Loop by loop: choosing side chains for a nanobody against a nucleotidyl transferase domain

The target is a polymerase nucleotidyl transferase domain-containing protein from an unclassified euryarchaeote.

Target sequence: MKDLRRIAEDFARRLKAKYGDRIERVVLFGSVARGDHRADSDVDLLVVTEDTSWAFRLRLAEDATECLAREGVYVSAKPVSPEELAGMKGTLFERNVRTEGHVLA

Starting nanobody, with residues numbered sequentially along the chain: QVQLQESGGGLVQAGGSLRLSCKASGITVSIYVMTWYRQAPGKERELVALITPNGKPRTVDSVKGRFTISRDNVQNTVYLEMNNLKPEDTAVYYCNALNPLRSERYWGQGTQVTVSS

In silico complex, binder last:
């Protein structure tokens, strides 16, 4: 059985190494963060960054594809700015990320 | 609506060859990461090969040199050419389309490959 938590942690480390200070933090959320995932679950990551441009989204998509080729697991890396995240305050999504999320990098 | 239709599976003797096809409708295969997965009885689904939008193929080590993924953009079809088949290649093979920019995935219904010794 694949260790999705380890794969998520490794992916987050690779992102931080590649992009440095562009990334404020990487947060694991969703079923893997809760521990109720299936073996074939995708990994959900929130990438907190000021750079939410389409160019950066394309780079993250390429990183996810490389991880898929390496690990057989799709990591869905969703960039969000600190401002966008602050604007989500009070939503169920923000509450779940804040209470259940795990900062990986 | 999106459909992925696999074909080309069947029963083959060890050492033989098969070519799987994945015909897509509702999407254009050249803008997706197209992947073949397989699932043997009692095992987890595992990636076998993928081809990126820019046409770069990749295969896992266990099938490297034996399986080749390719794409025909005119026919909107992805292929898995499987040579020197072994009993351990017996599985249901699934086609998958992934748009990682939009976190969209689509699955085919699978085609059975059975390799007898």
């Amino acid at each position: 059985m694949k260790d999705l938590r380890r794969i998520a942690e490794d992916f987050a480390r690779r992102l931080k190494a590649k992009y440095g200070d562009r990334i404020e933090r990487v947060v694991l959320f969703g079923s893997v963060a809760r521990g109720d995932h299936r073996a074939d679950s995708d990994v959900d990551l929130l990438v907190v960054t000021e750079d939410t441009s389409w160019a950066f989204r394309l780079r993250l998509a390429e990183d996810a594809t490389e991880c898929l080729a390496r690990e057989g697991v799709y990591v869905s890396a969703k960039p969000v700015s600190p401002e966008e995240l602050a604007g989500m305050k009070g939503t169920l999504f923000e509450r779940n990320v804040r209470t259940e999320g795990h900062v990986l990098a | 609506q999106v459909q992925l239709q696999e074909s080309g599976g069947g029963l083959v003797q060890a050492g033989g060859s098969l070519r799987l096809s994945c015909k897509a409708s509702g999407i254009t295969v050249s803008i997706y990461v197209m992947t073949w997965y397989r699932q043997a009885p009692g095992k987890e689904r595992e990636l076998v090969a993928l081809i990126t939008p820019n046409g770069k193929p990749r295969t896992v080590d266990s099938v490297k040199g034996r399986f080749t993924i390719s794409r025909d953009n005119v026919q909107n079809t992805v292929y898995l050419e499987m040579n020197n088949l072994k009993p351990e290649d017996t599985a249901v093979y699934y086609c998958n389309a992934l748009n990682p920019l939009r976190s969209e995935r689509y699955w085919g219904q699978g085609t059975q490959v059975t390799v007898s010794s």

Every structure and every binding outcome described here comes from computation, and none has been measured in the laboratory.

Take the starting nanobody as the running best. What happens if L50 in CDR2 becomes glycine while, in CDR3, L98 becomes tyrosine and L101 becomes phenylalanine (L50→G, L98→Y, L101→F)? Predicted affinity is much lower, and the starting design stays. In that design L50 lies against the target's L68 and A69, L98 against Y74, and L101 against R57, L58 and A61. With all the replacements in place, the model finds no placement it can trust, so the new contacts cannot be read. Glycine has no side chain to fill the space of a leucine, which may contribute, but the three changes cannot be separated.

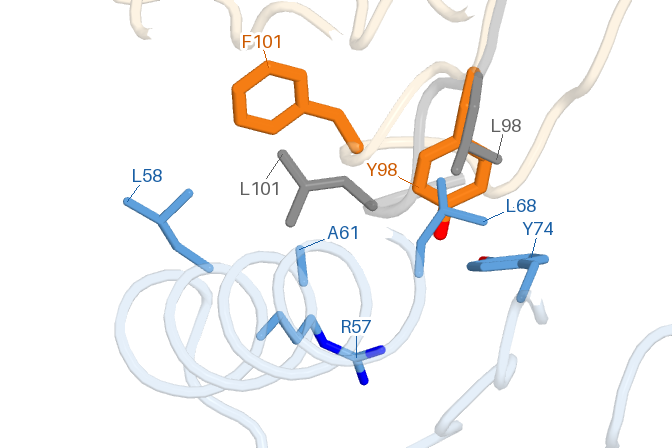
L98→Y and L101→F, with the old side chains in gray, the new ones in orange and the target's R57, L58, A61, L68 and Y74 in blue; the variant is laid onto the earlier design's pose. In every panel, a dashed line is a polar contact in that particular model; the text goes by what most predictions agree on, which may be fewer bonds.

Now consider N99 in CDR3. Does it matter if this neutral side chain gains a negative charge, N99→D? Predicted affinity is essentially unchanged, and the starting design remains the running best. Neither asparagine nor aspartate keeps a steady contact with the target, which probably explains the indifference. The one recorded loss is nearby, where the binder's L101 no longer rests on the target's A61.

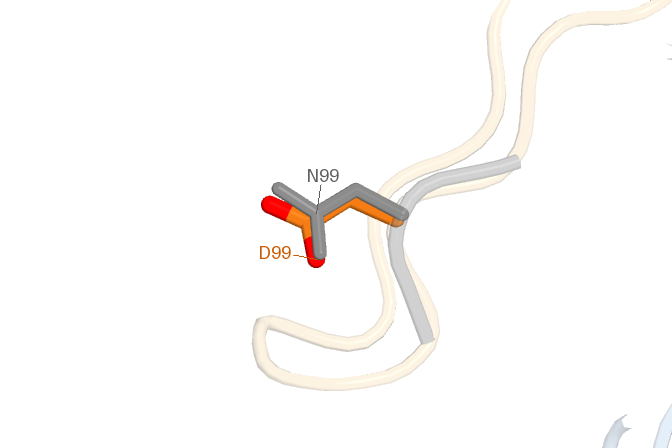
Close-up of N99→D; no target residue is close enough to be drawn.

How does the starting design respond to V33→I in CDR1, L50→I in CDR2 and L101→S in CDR3, made together? The combination is predicted to weaken binding, so it is set aside. Before the change, V33 touches the target's T65, L50 covers L68 and A69, and L101 covers R57, L58 and A61. Afterwards the pose is too uncertain to say what replaces those contacts. Serine is small and polar where leucine is greasy, a plausible part of the loss, though neither isoleucine can be cleared.

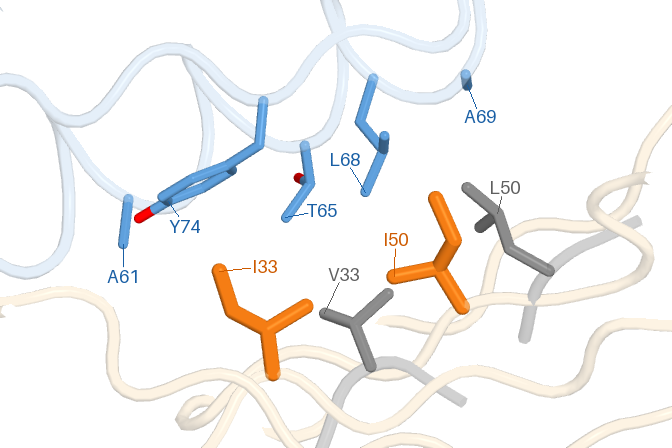
Close-up of V33→I and L50→I, with the target's A61, T65, L68, A69 and Y74 drawn.

What if N54 in CDR2 loses its side chain altogether, N54→G? This replacement is predicted to strengthen binding, and it is carried forward as the new running best. The contacts do not say why. Residue 54 has no steady contact with the target before or after, and the only listed change is a loss, as the binder's R105 no longer lies against the target's Y74.

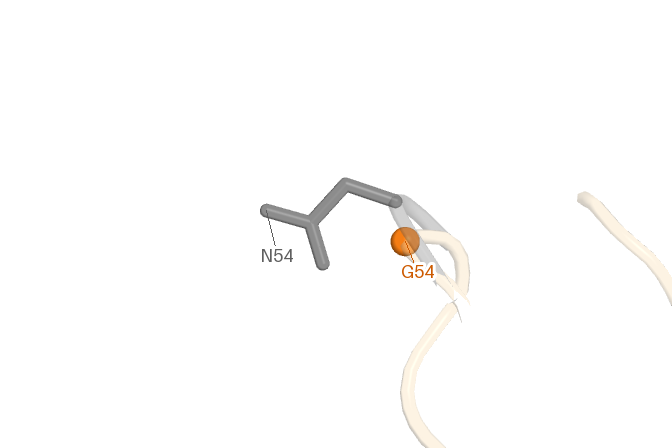
Close-up of N54→G; no target residue is close enough to be drawn.

Starting from the design with G54, suppose two CDR3 residues become more polar, L98→Y and P100→S. Is that an improvement? Predicted affinity is lower, and the G54 design stays. Y98 still lies on the target's Y74 and adds a hydrogen bond to the backbone of V75. P100, however, had rested on A61 and Y74 and made a backbone hydrogen bond to Y74, whereas S100 only grazes A61 and V75. Elsewhere, Y37 and N96 of the binder gain contacts with Y74, while S103 loses its hydrogen bonds to Y74 and S76, and E44 loses M1. Serine's smaller surface may be part of the cost, but the pair is not separated.

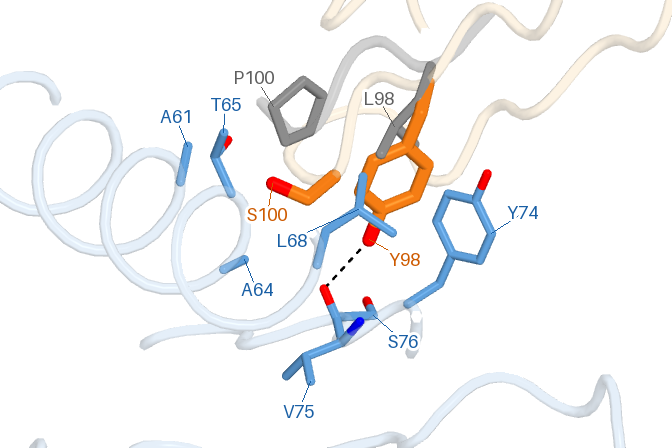
Close-up of L98→Y and P100→S, with the target's A61, A64, T65, L68, Y74, V75 and S76 drawn.

Can the G54 design accept R58→Y in CDR2 together with P100→L in CDR3? The pair is predicted to weaken binding, and neither replacement is kept. R58 forms a salt bridge with the target's E66 and lies against A69; Y58 keeps only A69. L100 still covers A61 and Y74, but the backbone hydrogen bond to Y74 is gone, as is the contact between the binder's V33 and T65. Tyrosine cannot replace arginine's positive charge opposite E66, which is one possible reason for the loss. The leucine may matter as well.

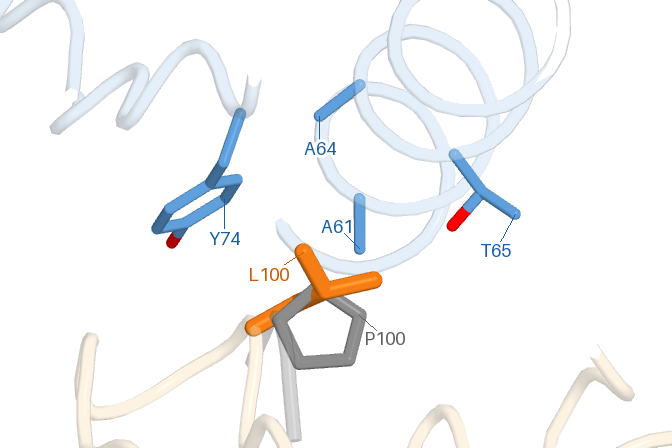
Close-up of P100→L, with the target's A61, A64, T65 and Y74 drawn.

What does a positive charge do at position 101 in CDR3, with L101→K as the only change to the G54 design? Predicted affinity is much lower, so leucine stays. L101 sits among the target's W54, R57, L58 and A61. The model offers no reliable pose for K101. A likely reason is that lysine brings its charge to a largely greasy patch that also contains R57, a positive residue. Because this replacement is made alone, the drop belongs to it.

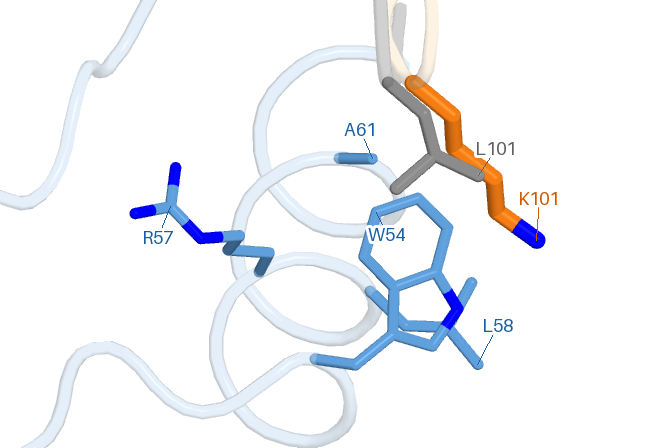
Close-up of L101→K, laid onto the earlier design's pose, with the target's W54, R57, L58 and A61 drawn.

And what if a charge is taken away, by R105→A in CDR3 of the G54 design? The replacement is predicted to weaken binding, and R105 is retained. Arginine here forms a salt bridge with the target's D42, while alanine makes no steady contact. With nothing else altered, the simplest inference is that the lost charge pairing accounts for the drop.

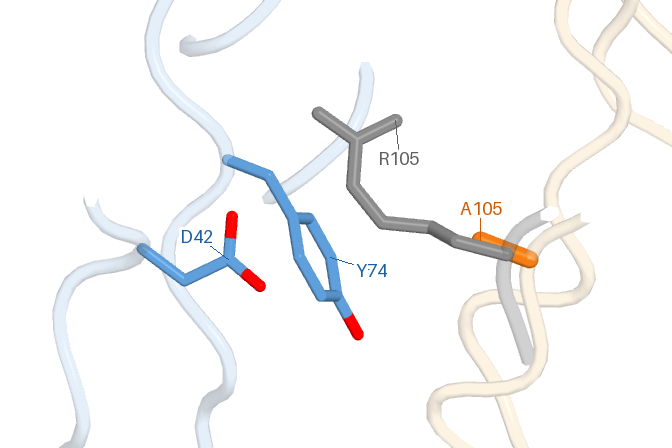
Close-up of R105→A, with the target's D42 and Y74 drawn.

Next, the G54 design receives L50→Y in CDR2 with L98→V and P100→T in CDR3. Which way does the prediction move? Predicted affinity is much lower, and the running best is unchanged. The original residues cover L68 and A69 (L50), Y74 (L98), and A61 and Y74 (P100), with P100 also giving a backbone hydrogen bond to Y74. No dependable pose emerges for the variant. Bulky tyrosine at 50 and smaller valine at 98 both alter the fit of greasy surfaces, but the blame cannot be divided.

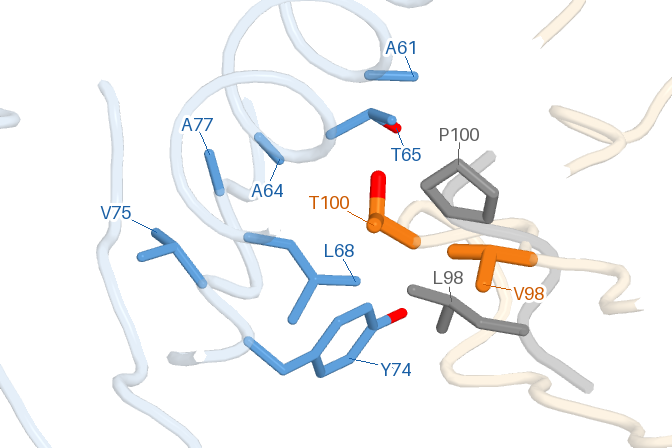
Close-up of L98→V and P100→T, with the target's A61, A64, T65, L68, Y74, V75 and A77 drawn.

Would a larger side chain that can still hydrogen bond suit position 103 in CDR3, S103→H? It is predicted to strengthen binding, and the design with G54 and H103 becomes the running best. H103 keeps serine's hydrogen bonds to the target's Y74 and S76 and also lies against K78. The binder's R105 regains its contact with Y74, although P100 gives up its backbone hydrogen bond there. Histidine's extra size, with its polarity intact, is the likely benefit.

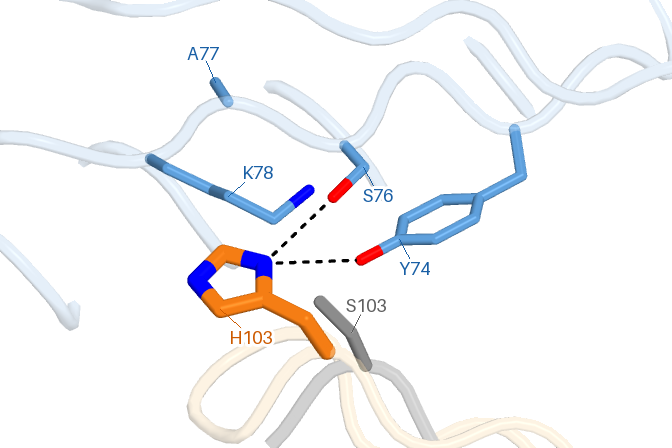
Close-up of S103→H, with the target's Y74, S76, A77 and K78 drawn.

R58→Y was seen earlier beside another change. What does it do alone, in the design with G54 and H103? Predicted affinity is about the same, and R58 is kept. In this running best, R58 only grazes the target's A69 and shows no salt bridge to E66, whereas Y58 lies more firmly on A69. With no charge pairing modelled beforehand, there is little for tyrosine to lose, which may be why the result is flat.

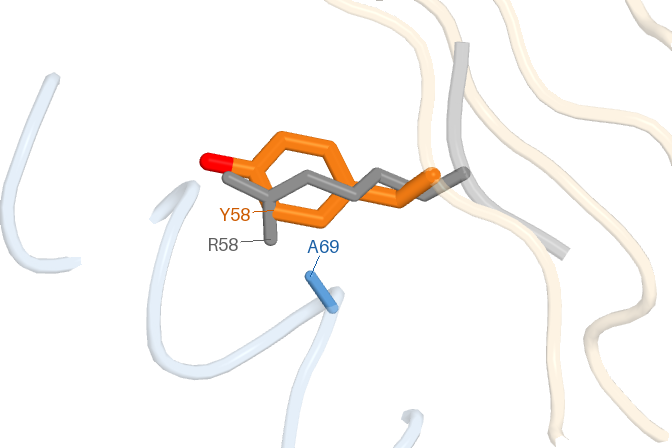
Close-up of R58→Y, with the target's A69 drawn.

What follows if the same running best takes L50→Y in CDR2 and L98→F in CDR3, and has its histidine turned back by H103→S? Predicted affinity is much lower, and the running best stands. L50 had covered L68 and A69, L98 had covered Y74, and H103 had bonded to Y74 and S76 while touching K78. The variant's pose is not trustworthy enough to show what remains. Reverting H103 gives up a replacement that helped alone, yet the large aromatic residues at 50 and 98 may cost more. The trio does not settle it.

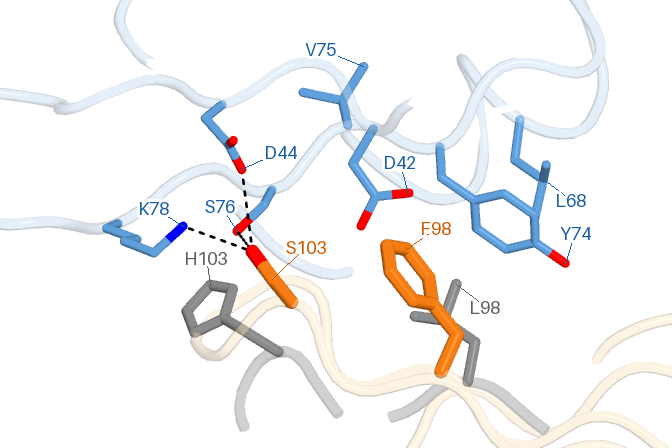
Close-up of L98→F and H103→S, with the target's D42, D44, L68, Y74, V75, S76 and K78 drawn.

Try L50→F in CDR2 with R105→Q in CDR3: one leucine becomes aromatic, and one arginine becomes neutral. How does the design with G54 and H103 fare? Predicted affinity is much lower, and both originals stay. L50 lies on the target's L68 and A69; R105 pairs with D42 and touches Y74. The model no longer settles on a clear pose. Glutamine is polar but uncharged, so it cannot keep the salt bridge, a cost consistent with the earlier alanine result. The share due to phenylalanine is unknown.

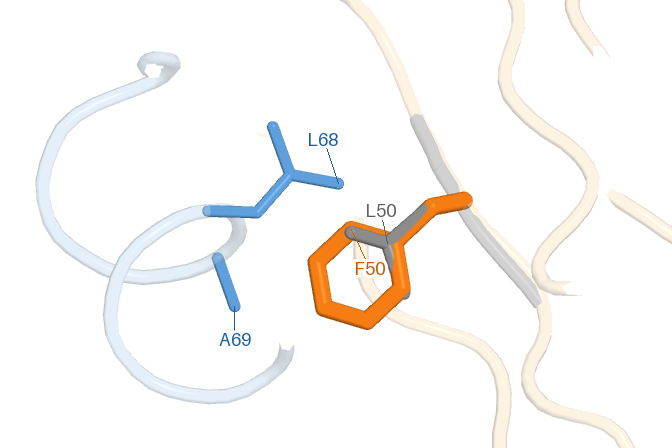
Close-up of L50→F, laid onto the earlier design's pose, with the target's L68 and A69 drawn.

How does that running best take V33→R in CDR1 with L50→A in CDR2? The two are predicted to weaken binding severely, and they are dropped. V33 touches the target's T65, and L50 covers L68 and A69, but no credible pose is found for the variant. Arginine places a charge where a small greasy side chain was, and alanine leaves much of leucine's surface unfilled. Either could hurt, and the test does not tell them apart.

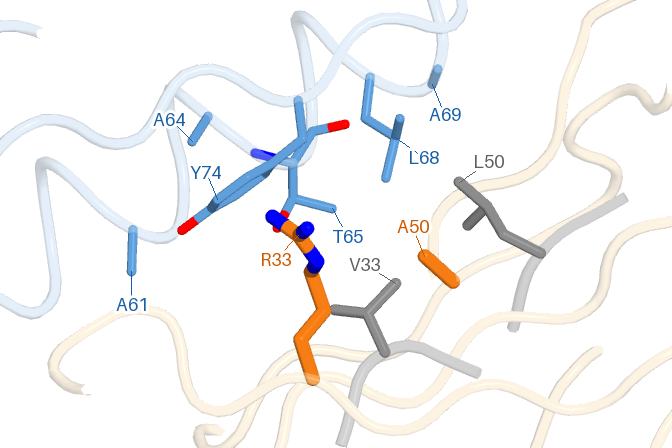
Close-up of V33→R and L50→A, with the target's A61, A64, T65, L68, A69 and Y74 drawn.

What of P53→I in CDR2 and L101→I in CDR3, the latter merely reshaping a greasy side chain? Together they are predicted to strengthen binding, and both join G54 and H103 in the new running best. Position 53 has no steady contact with the target before or after. L101 had rested on R57, L58 and A61; I101 rests on W54 and L58. Isoleucine preserves the greasy character at 101, but the exchange of contacts does not clearly explain the gain, and the credit stays shared.

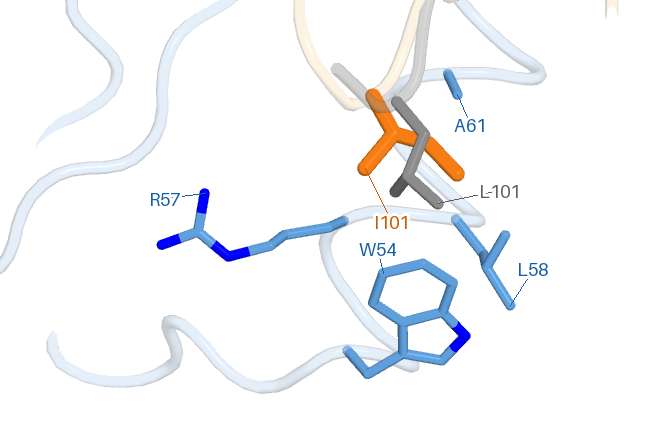
Close-up of L101→I, with the target's W54, R57, L58 and A61 drawn.

Three modest changes come next: I31→L and T35→V in CDR1, and T52→S in CDR2. Do they help? Predicted affinity is higher, and all three are carried forward. Their own contacts hardly move: residue 31 has none that is steady, residue 35 still brushes the target's L68, and residue 52 still brushes T65. The recorded gains lie in CDR3, where P100 rests on Y74 and H103 on S76. The improvement may come through those residues, but no single replacement can claim it.

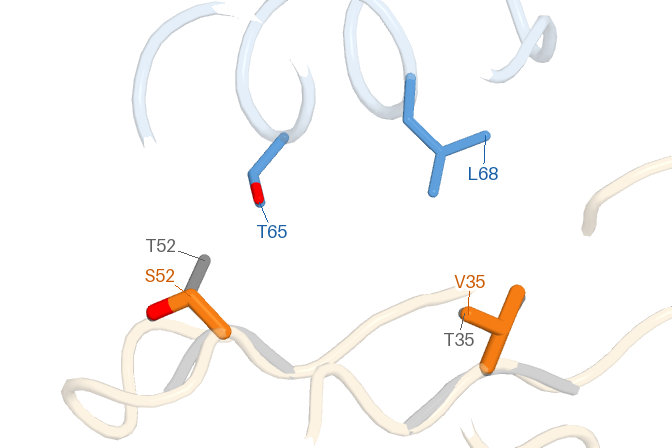
Close-up of T35→V and T52→S, with the target's T65 and L68 drawn.

Does a much larger aromatic side chain at 98 in CDR3, L98→W, improve this newest running best? It is predicted to weaken binding, so L98 stays. W98 reaches A64 and L68 as well as the target's Y74, and Y37 and N96 of the binder gain hydrogen bonds to Y74, while L50 gains T65. In exchange, E44 loses A39, L47 loses G72 and P100 loses Y74. Tryptophan's bulk probably disturbs its neighbors more than its added surface repays.

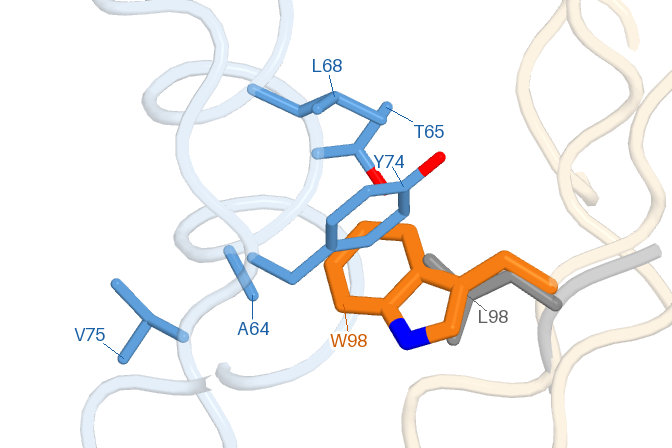
Close-up of L98→W, with the target's A64, T65, L68, Y74 and V75 drawn.

Finally, what if V35→T restores the original threonine in CDR1 while P57→I alters CDR2? Predicted affinity is much lower, and V35 and P57 remain. T35 brushes the target's L68 just as V35 does, and residue 57 has no steady contact either way. The only listed loss is P100's contact with Y74, which seems too little to explain so large a drop. The cause stays open, as does the share of each replacement.

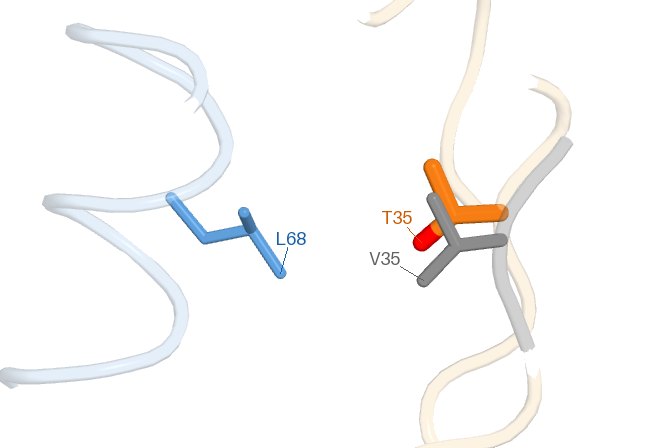
Close-up of V35→T, with the target's L68 drawn.

The last running best is therefore the overall best, with predicted affinity far higher than the start. It carries I31→L, T35→V, T52→S, P53→I, N54→G, L101→I and S103→H.

Final nanobody: QVQLQESGGGLVQAGGSLRLSCKASGITVSLYVMVWYRQAPGKERELVALISIGGKPRTVDSVKGRFTISRDNVQNTVYLEMNNLKPEDTAVYYCNALNPIRHERYWGQGTQVTVSS

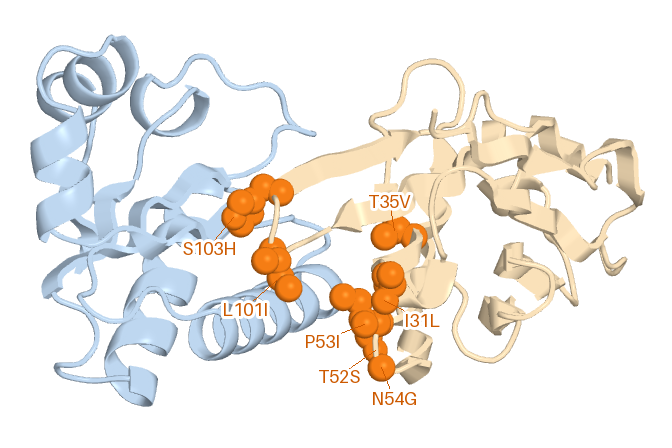
The whole final complex, with the target in pale blue, the binder in pale orange and the side chains that differ from the start as orange spheres.

What does this target want from a binder? The predictions favor a greasy center edged by well-placed charges. At 50, leucine covers L68 and A69; every variant that replaced it scored lower, though always alongside other changes. At 98, leucine on Y74 is favored: tryptophan fails alone, and tyrosine, phenylalanine and valine fail in company. Position 101, near W54 and L58, favors a greasy, uncharged side chain. Isoleucine appears in an improved pair, while lysine alone is strongly disfavored. V33 beside T65 and P100 beside A61 and Y74 are best left alone, with the caution that neither was tested singly.

Around this center, R105 should keep its positive charge for D42, and histidine at 103 suits Y74, S76 and K78. R58 can pair with E66 in the final model, yet tyrosine was tolerated there when that pairing was absent, so its need for charge is less certain. The framework residues E44, R45 and L47 also touch the target, near A39, D40, and L68 and G72, but were never varied. Glycine at 54 helps without any contact to explain it. Above all, the predictions advise against putting a charge into the greasy center, removing the one at 105, or assuming that a bigger side chain with more contacts must bind better.